User: The target is a YlxR family protein from Candidatus Stercoripulliclostridium.

Target sequence: MYTPERMCAVCRKRLPKEKLLRIAVNSDGVRVDFSGKLQGRGAYLCKDSACIDKCIKKRMLERILKTEVPSQIYETLQSVRNGQEKAE

Starting antibody Fv, with heavy (HC) and light (LC) chains each numbered sequentially: VH: QVQLKESGPGLVAPSQSLSITCTVSGFSLTSYDVNWIRQPPGKGLEWLGMIFLAGSTDYNSALKSRLSITKDNSKSQVFLKMNSLQTDDTARYYCARDNDPNNAPFGLAYWGQGTLVTVSA VL: DIQMTQTTSSLSASLGDRVTISCRASHDIYNSLNWYQQKPDGTLKLLIYYTDNLQSGVPSRFSGSGSGTDYSLTISNLEQEDVATYFCQQDWDFPETFGGGTKLEIK

This is the structural model for those sequences.
């Protein structure tokens, strides 16, 4: 069955993009893109705790997205890793 | 072509401060992180810290109280300052840039040649 | 901090040999392991990033392998220019730490 794949920026594993977490940057700033529909540049992460933990510890999104990333974005990643969802 | 070059004082007395400048070319400091690493004579490599493209820093916890890393993006310069030098701070000091975008964030792909700093009375 | 151990500090081999340099981490580093070559003049060069990815411009006789806490650099068909000290380095967690180095000599 055909599905579009993307590469996790941390572990380089290729997965169907619906199994990855997207982080996007556009004129409204950096956002975790739960819908998959936000405009702008994006990076993909697998939801594996190891990949999310490295991304947070090493502040990898700034290098990947080439922009300043608010600490709130990393807090959102921590919540996704812990199974917590933001209801906003 | 990517180049980094360290410039330091050579000889410094104990208890004084060290200032080293890393001058870069072939890339913008707004797009890449820069790391500082040192190597005492005849010994291994020790990561000192880094400055991220956006200007935040992270330091080796063992040295954090004595280190400051700053930069001037318009001059293509990164600065390392270390206070309260002792003789065991004698080392070759290197600056290094992270890997190219396709390979980021893995590995320090570009290194300066290093500058020797001797801490001696 | 994650400690990186290279138990072999010095290695002597002949031209054309295959040598393997080992590196062990004190904790799982999730393949975030890089290898560097330091020539006798102090010049440093990235050889391998993220366990087994060959850096551009590095000869294919260099290769990396490993997982978890155990990693290796292999140099096949050893050449005179390979006289150097080889360092592993983890970039999983801060501080980014290096192994103690393995000095390779040609006998």
């Amino acid at each position: 069955m055909y599905t579009p794949e993307r590469m996790c920026a941390v572990c380089r594993k290729r997965l169907p993009k619906e199994k990855l977490l997207r982080i996007a940057v556009n004129s409204d700033g950096v956002r975790v893109d739960f819908s998959g529909k936000l405009q702008g540049r994006g990076a993909y992460l697998c939801k594996d705790s190891a990949c999310i933990d490295k991304c947070i510890k090493k502040r990898m999104l700034e290098r990947i997205l080439k922009t300043e990333v608010p600490s709130q974005i990393y807090e959102t990643l921590q919540s996704v890793r812990n199974g917590q969802e933001k209801a906003e | 072509q990517v180049q980094l070059k360290e410039s330091g004082p050579g000889l410094v007395a104990p208890s004084q401060s060290l200032s080293i400048t890393c001058t870069v070319s072939g890339f913008s400091l707004t797009s890449y992180d820069v790391n500082w690493i040192r190597q005492p004579p005849g010994k291994g490599l020790e990561w000192l810290g880094m400055i991220f493209l956006a200007g935040s820093t992270d330091y080796n916890s063992a040295l954090k109280s004595r280190l400051s890393i700053t930069k001037d993006n318009s001059k293509s310069q990164v600065f390392l300052k270390m206070n309260s030098l002792q003789t065991d701070d004698t080392a070759r000091y290197y600056c290094a840039r992270d890997n190219d975008p396709n390979n980021a964030p893995f590995g320090l792909a570009y290194w300066g040649q290093g500058t020797l700093v001797t801490v001696s009375a | 901090d994650i400690q990186m151990t290279q138990t072999t500090s010095s290695l002597s081999a002949s031209l054309g040999d295959r040598v393997t340099i080992s590196c062990r981490a004190s904790h799982d580093i999730y393949n975030s392991l890089n290898w560097y070559q330091q020539k006798p003049d102090g010049t440093l060069k990235l050889l391998i990033y993220y366990t087994d990815n060959l850096q551009s411009g590095v000869p294919s006789r260099f290769s990396g392998s490993g997982s978890g806490t155990d990693y290796s650099l292999t140099i096949s068909n050893l050449e005179q220019e390979d006289v150097a000290t080889y360092f592993c380095q983890q970039d999983w967690d801060f501080p980014e730490t290096f192994g103690g180095g393995t000095k390779l000599e040609i006998k």

Model: All structures and binding effects here are computed predictions that have not been tested experimentally.

User: What happens with HC L53Y + HC S56E?

Model: This variant ranks worse than the start, which remains the working design. In CDR-H2, HC L53 rests against target E62 and R63, while HC S56 grazes target R59. The variant cannot be placed reliably on the target, so its contacts offer no explanation and neither mutation can be singled out.

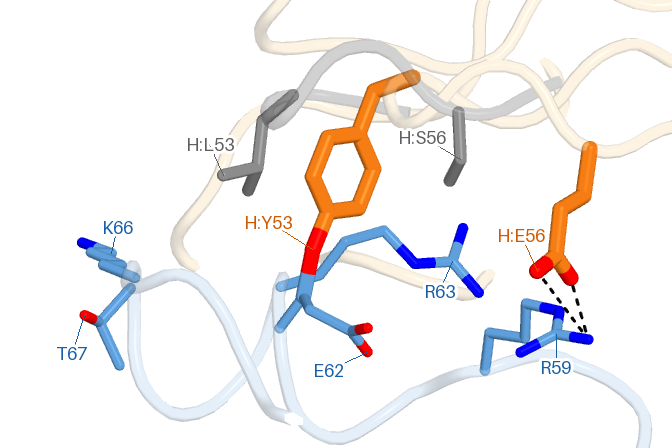
HC L53Y + HC S56E near target R59, E62, R63, K66 and T67, with old side chains gray, new ones orange and target residues blue. The close-ups each come from a single predicted structure, whose polar contacts are dashed; the description keeps to bonds found in a majority of the models.

User: How does LC Y50R + LC E96G fare?

Model: Predicted binding is much weaker, and the pair is dropped. LC Y50 in CDR-L2 lies against target C11, and LC E96 in CDR-L3 forms a salt bridge with target K58. The new pose is uncertain, but removing an acid and adding arginine plausibly suits this positively charged surface poorly.

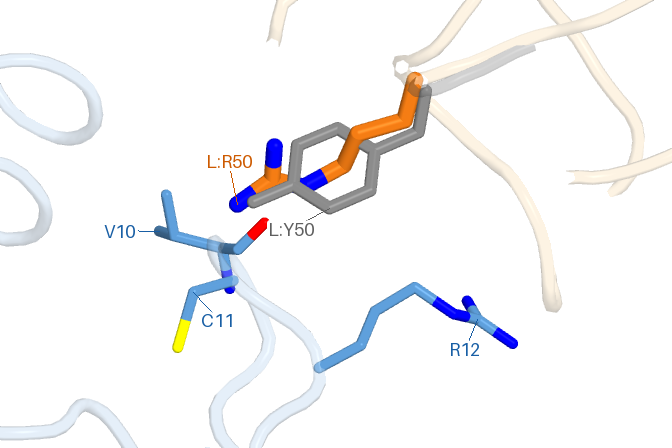
LC Y50R, overlaid on the earlier pose, beside target V10, C11 and R12.

User: What about LC W92F?

Model: It ranks about the same, so the working design keeps tryptophan. LC W92 in CDR-L3 touches target A50 and K54, whereas the smaller phenylalanine reaches only K54. The contact with target A50 seems to matter little in this setting.

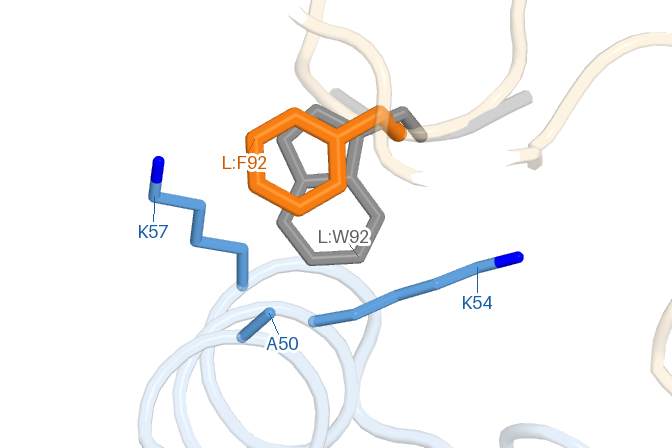
LC W92F with target A50, K54 and K57.

User: And LC Y50L?

Model: This variant ranks far better and becomes the working design. Leucine keeps the tyrosine's contact with target C11 and adds target R12. Elsewhere, LC W92 gains a backbone hydrogen bond to target K57. A compact, branched side chain may fit between the cysteine and the arginine's nonpolar stem better than a flat ring does.

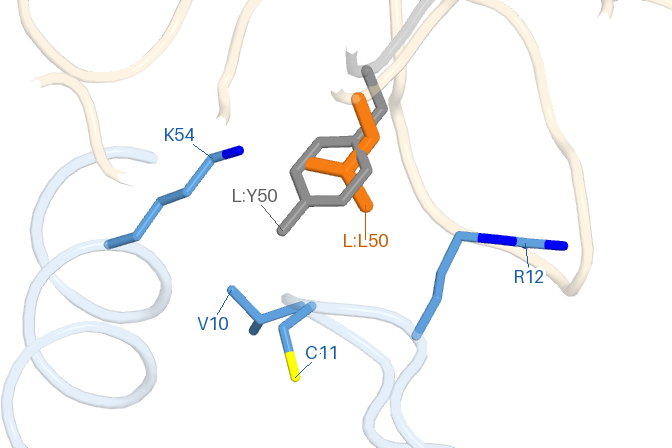
LC Y50L among target V10, C11, R12 and K54.

User: What does HC D58E + HC A104H do?

Model: Predicted binding is stronger, and both mutations are carried forward. In CDR-H2, HC D58 has no stable partner, but glutamate, one carbon longer, reaches target R59 and forms a salt bridge. In CDR-H3, HC A104 only skims target A9, R63 and I64, while histidine settles against A9. HC D98 also gains packing against target R63, and HC P105 loses target M60. Either mutation could account for the gain.

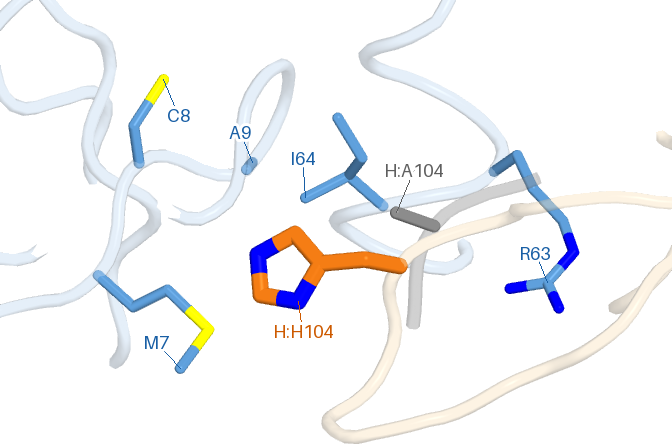
HC A104H with target M7, C8, A9, R63 and I64.

User: How does LC N53Y compare?

Model: The ranking is essentially unchanged, and the mutation is not adopted. This CDR-L2 position trades a hydrogen bond to target R12 for ring packing against the same residue, while HC Y32 loses its contact with target K66. The gains and losses appear to cancel.

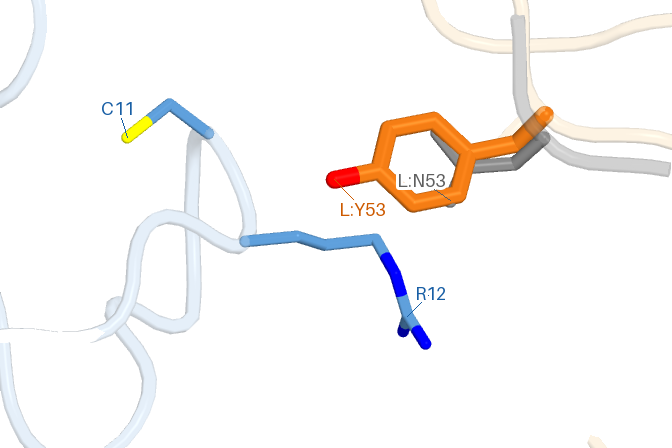
LC N53Y beside target C11 and R12.

User: What comes of HC S31D + LC L50F?

Model: The pair is computed to be strongly unfavorable and is discarded. Phenylalanine touches target C11 and R12 just as leucine does, and HC position 31 in CDR-H1 stays marginal. Elsewhere, HC Y32 loses its hydrogen bond and packing with target K66, and HC F106 loses target V10, although LC D93 gains a salt bridge to target K57. The cost may therefore be indirect, and it could come from either mutation.

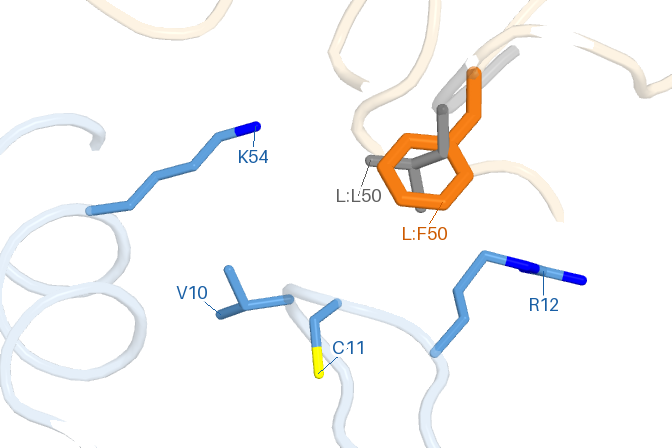
LC L50F with target V10, C11, R12 and K54.

User: What about LC L50Y?

Model: Restoring tyrosine ranks worse, so leucine stays. The ring keeps target C11 but gives up R12. HC F106 also leaves target R12, picking up K54 and M60 instead. This single mutation supports the idea that leucine helps both chains fit around target R12.

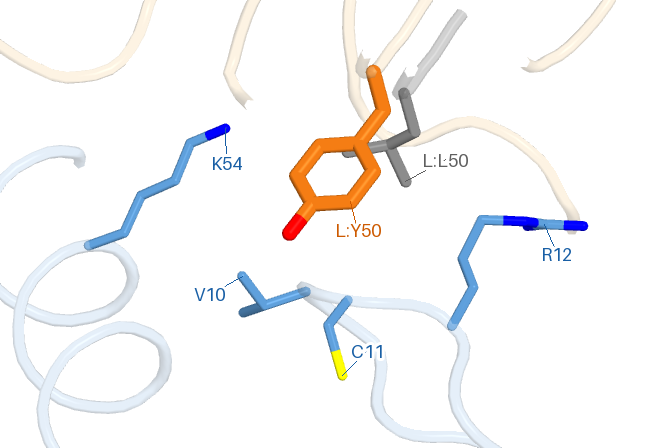
LC L50Y next to target V10, C11, R12 and K54.

User: And HC P101L + HC P105L?

Model: These CDR-H3 mutations are computed to be favorable together, and both join the working design. HC P101 only brushes target R12, whereas HC L101 lies against target R63 and I64. HC position 105 goes from packing against target R63 to grazing R12. HC S31 gains a backbone hydrogen bond to target K66, HC N102 meets the same lysine, and packing against target R63 passes from HC D98 to HC D33. Removing two rigid prolines may let the loop settle differently, though their separate effects are unknown.

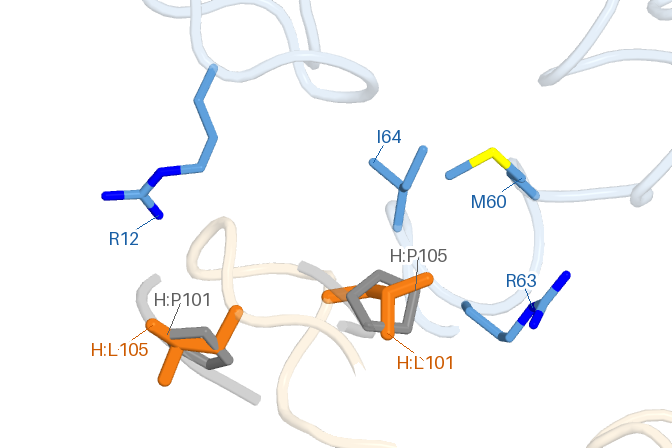
HC P101L + HC P105L, with the old binder overlaid on the new pose, near target R12, M60, R63 and I64.

User: How does HC L53S + HC L101Q fare?

Model: It ranks far worse, so both leucines remain. HC L53 contacts target E62, K66 and T67, and HC L101 contacts target R63 and I64, but neither polar replacement holds a steady contact. HC S31 and HC Y32 also lose target K66, and HC A54 loses target E68. Nonpolar bulk probably matters at one or both positions.

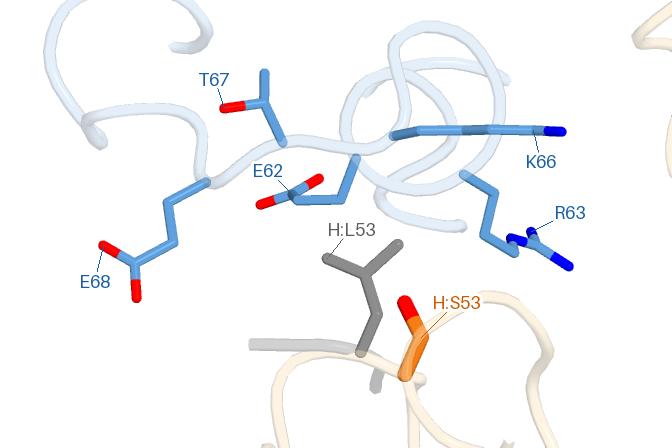
HC L53S with target E62, R63, K66, T67 and E68.

User: What is the effect of HC H104A + LC E96D?

Model: Predicted binding is weaker, and the working design stands. There, HC H104 nestles against target M7, A9 and R12, with a backbone hydrogen bond to R12. Alanine keeps none of this. The shorter LC D96 retains the salt bridge to target K58 but loses the accompanying packing, so both mutations may contribute.

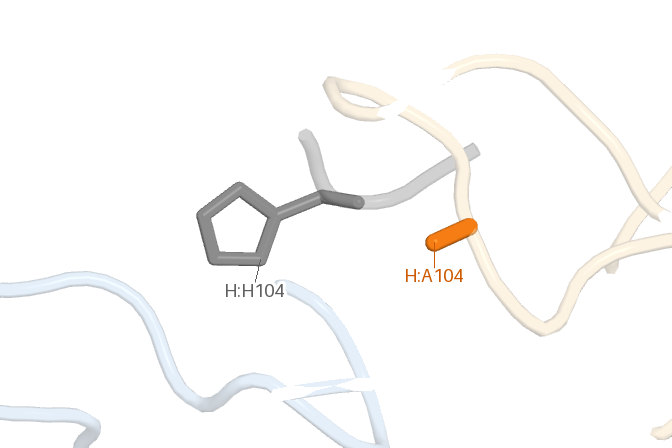
HC H104A, with the old binder overlaid on the new pose and no target residue near enough to draw.

User: What about HC Y32W + HC H104R?

Model: This variant ranks far worse and is set aside. In CDR-H1, tryptophan hardly reaches target K66, which the tyrosine lies against. HC R104 keeps packing only against target A9 and brings a positive charge close to target R12, suggesting repulsion. Backbone hydrogen bonds from HC S31 to target K66 and from HC T57 to target R59 also disappear, so charge need not be the whole explanation.

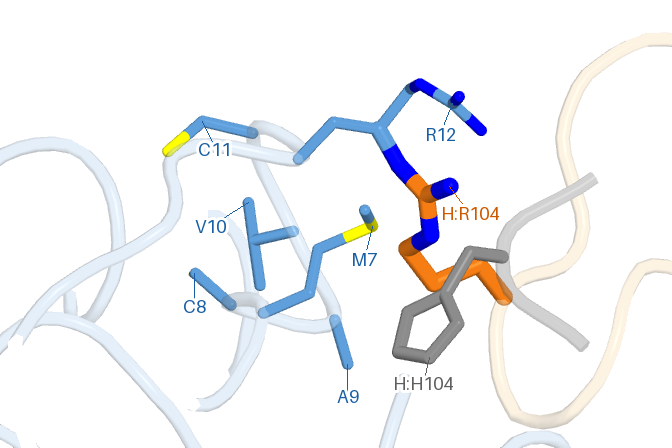
HC H104R alongside target residues M7 through R12.

User: And HC H104A + LC W92F?

Model: Predicted binding is much weaker, so neither is kept. Alanine reduces the histidine's contacts to a faint touch on target A9. Phenylalanine retains target K54 but loses A50 and K57, including the backbone hydrogen bond. LC W92F is neutral in the starting design, but there the tryptophan lacks those contacts with target K57, so it may carry a cost here.

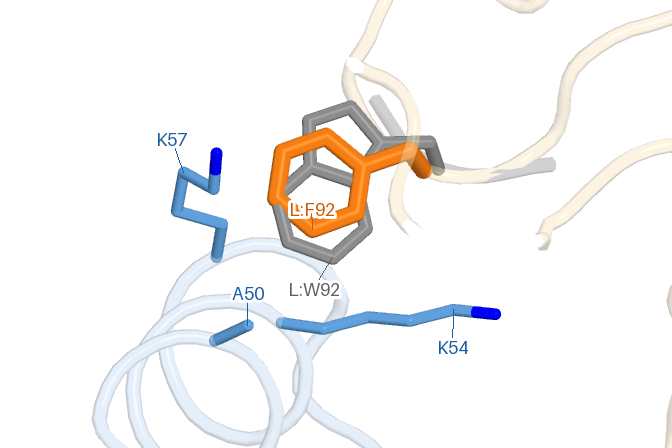
LC W92F near target A50, K54 and K57.

User: What does HC D98Q do?

Model: It is computed to be strongly unfavorable, and aspartate stays. HC D98 in CDR-H3 forms a salt bridge with target R63, while neutral glutamine merely rests against it. Along the loop, HC L101, HC N102 and HC H104 lose target R63, K66 and A9, respectively. The charge pair likely helps hold the loop in place.

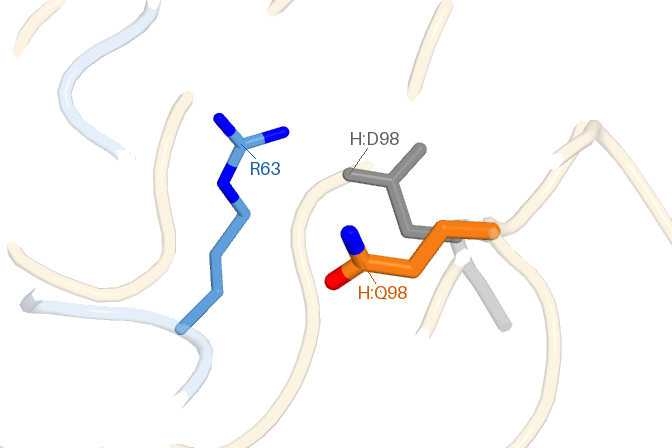
HC D98Q beside target R63.

User: How does HC T57S + LC S32K compare?

Model: It ranks far worse and is not carried forward. The CDR-H2 backbone hydrogen bond from HC T57 to target R59 is lost, as is the CDR-L1 hydrogen bond from LC S32 to target K54. The antibody takes a different pose, with LC K32 just skimming target K58 and R59. A long, positive side chain may be hard to accommodate beside target K54, though its effect is not isolated.

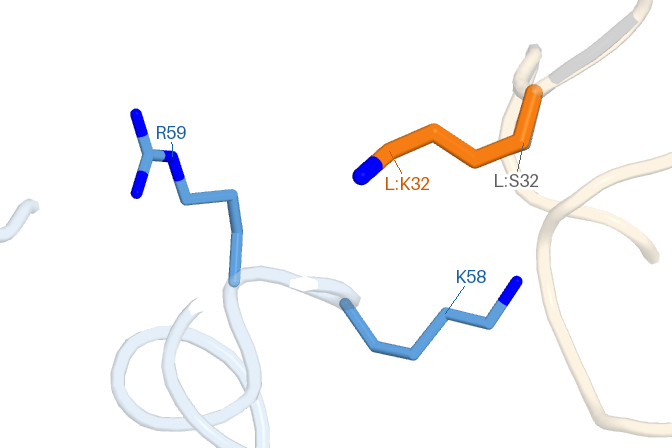
LC S32K, with the old binder overlaid on the new pose, near target K58 and R59.

User: What happens with HC H104D?

Model: Predicted binding is much weaker, so histidine remains. Aspartate touches target R12 and forms a salt bridge with it, but gives up the backbone hydrogen bond and target M7 and A9. HC Y32 and HC N102 also lose target K66, and HC L101 loses target R63. The histidine's broader fit appears to be worth more than a complementary charge.

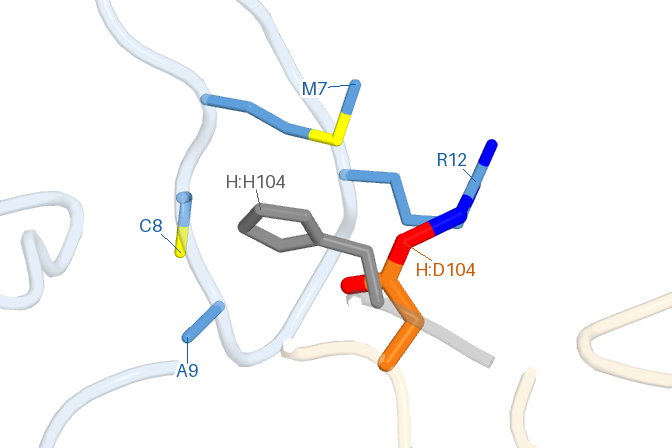
HC H104D with target M7, C8, A9 and R12.

User: What about HC F106V + LC Y49L?

Model: The pair ranks worse, leaving the working design as it is. HC F106 in CDR-H3 covers target V10 and R12, while valine only grazes target M60 and R63. The framework residue LC Y49 leans on target R12, but leucine finds no steady partner. HC H104 also loses its hydrogen bond to target R12. HC L105 moves against that arginine, apparently without making up for the two rings.

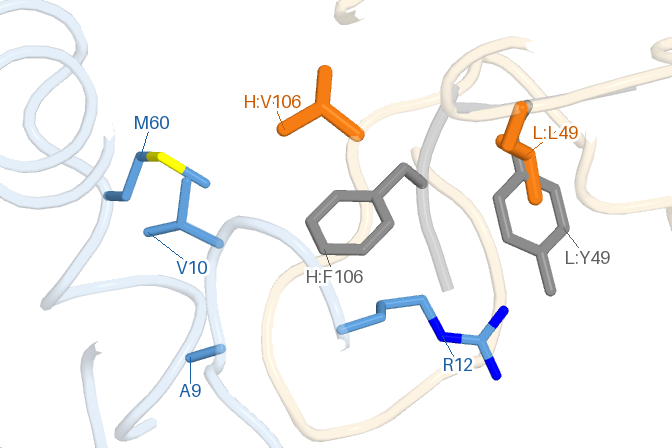
HC F106V + LC Y49L with target A9, V10, R12 and M60.

User: And LC N53E + LC F94N?

Model: Together they are computed to be strongly unfavorable, and both are dropped. LC E53 replaces a hydrogen bond and packing at target R12 with a salt bridge. In CDR-L3, LC N94 replaces ring packing at target K58 with a hydrogen bond. HC Y32 and HC N102 lose target K66, and HC L101 loses target R63. The new polar bonds, which compete with water, may not repay the lost packing.

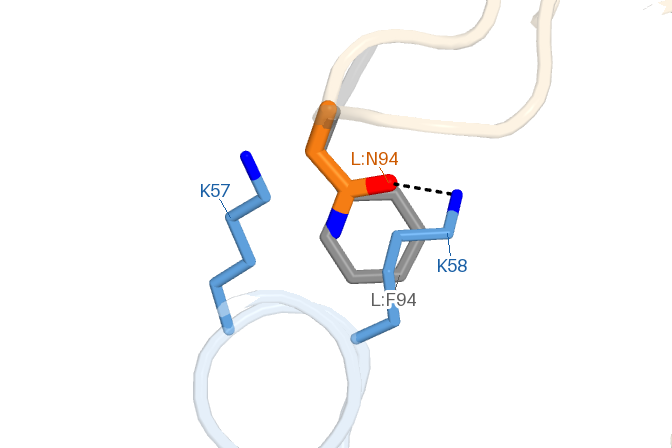
LC F94N beside target K57 and K58.

User: Which design comes out best overall?

Model: It is the working design carrying HC D58E + HC P101L + HC A104H + HC P105L + LC Y50L. It ranks far better than the start, and its interface is modeled with confidence.

Final sequence: VH: QVQLKESGPGLVAPSQSLSITCTVSGFSLTSYDVNWIRQPPGKGLEWLGMIFLAGSTEYNSALKSRLSITKDNSKSQVFLKMNSLQTDDTARYYCARDNDLNNHLFGLAYWGQGTLVTVSA VL: DIQMTQTTSSLSASLGDRVTISCRASHDIYNSLNWYQQKPDGTLKLLIYLTDNLQSGVPSRFSGSGSGTDYSLTISNLEQEDVATYFCQQDWDFPETFGGGTKLEIK

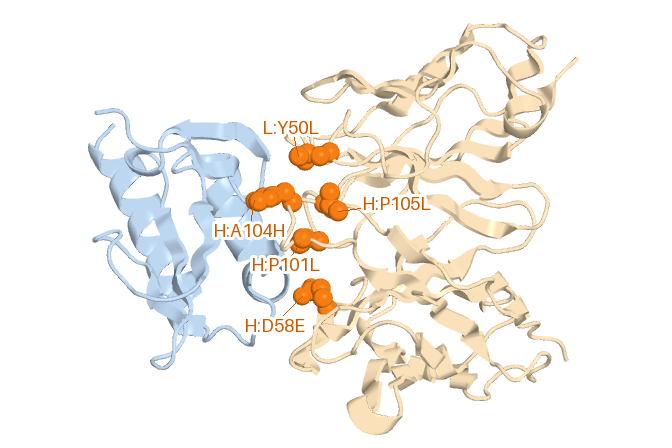
The whole final complex, with the target pale blue, the binder pale orange and side chains that differ from the start as orange spheres.

User: What does this target want from a binder?

Model: The predictions favor well-placed acids facing its basic residues: HC D33 and HC D98 at target R63, HC E58 at target R59, LC D91 at target K54, and LC E96 at target K58. Of these, only HC D98 is tested by a single mutation.

Around target M7 to R12, they favor close packing, with leucine at LC 50, histidine at HC 104, and probably rings at HC 106 and LC 49. Paired mutations also point to leucines at HC 53 and HC 101 along target E62 to T67, a ring at LC 94 against target K58, and a small hydrogen-bonding residue at LC 32.

They disfavor neutralizing HC D98, returning a ring to LC 50, and putting a charged residue at HC 104. Variants that add positive charge or exchange packing for polar groups rank worse too, even when a new salt bridge forms.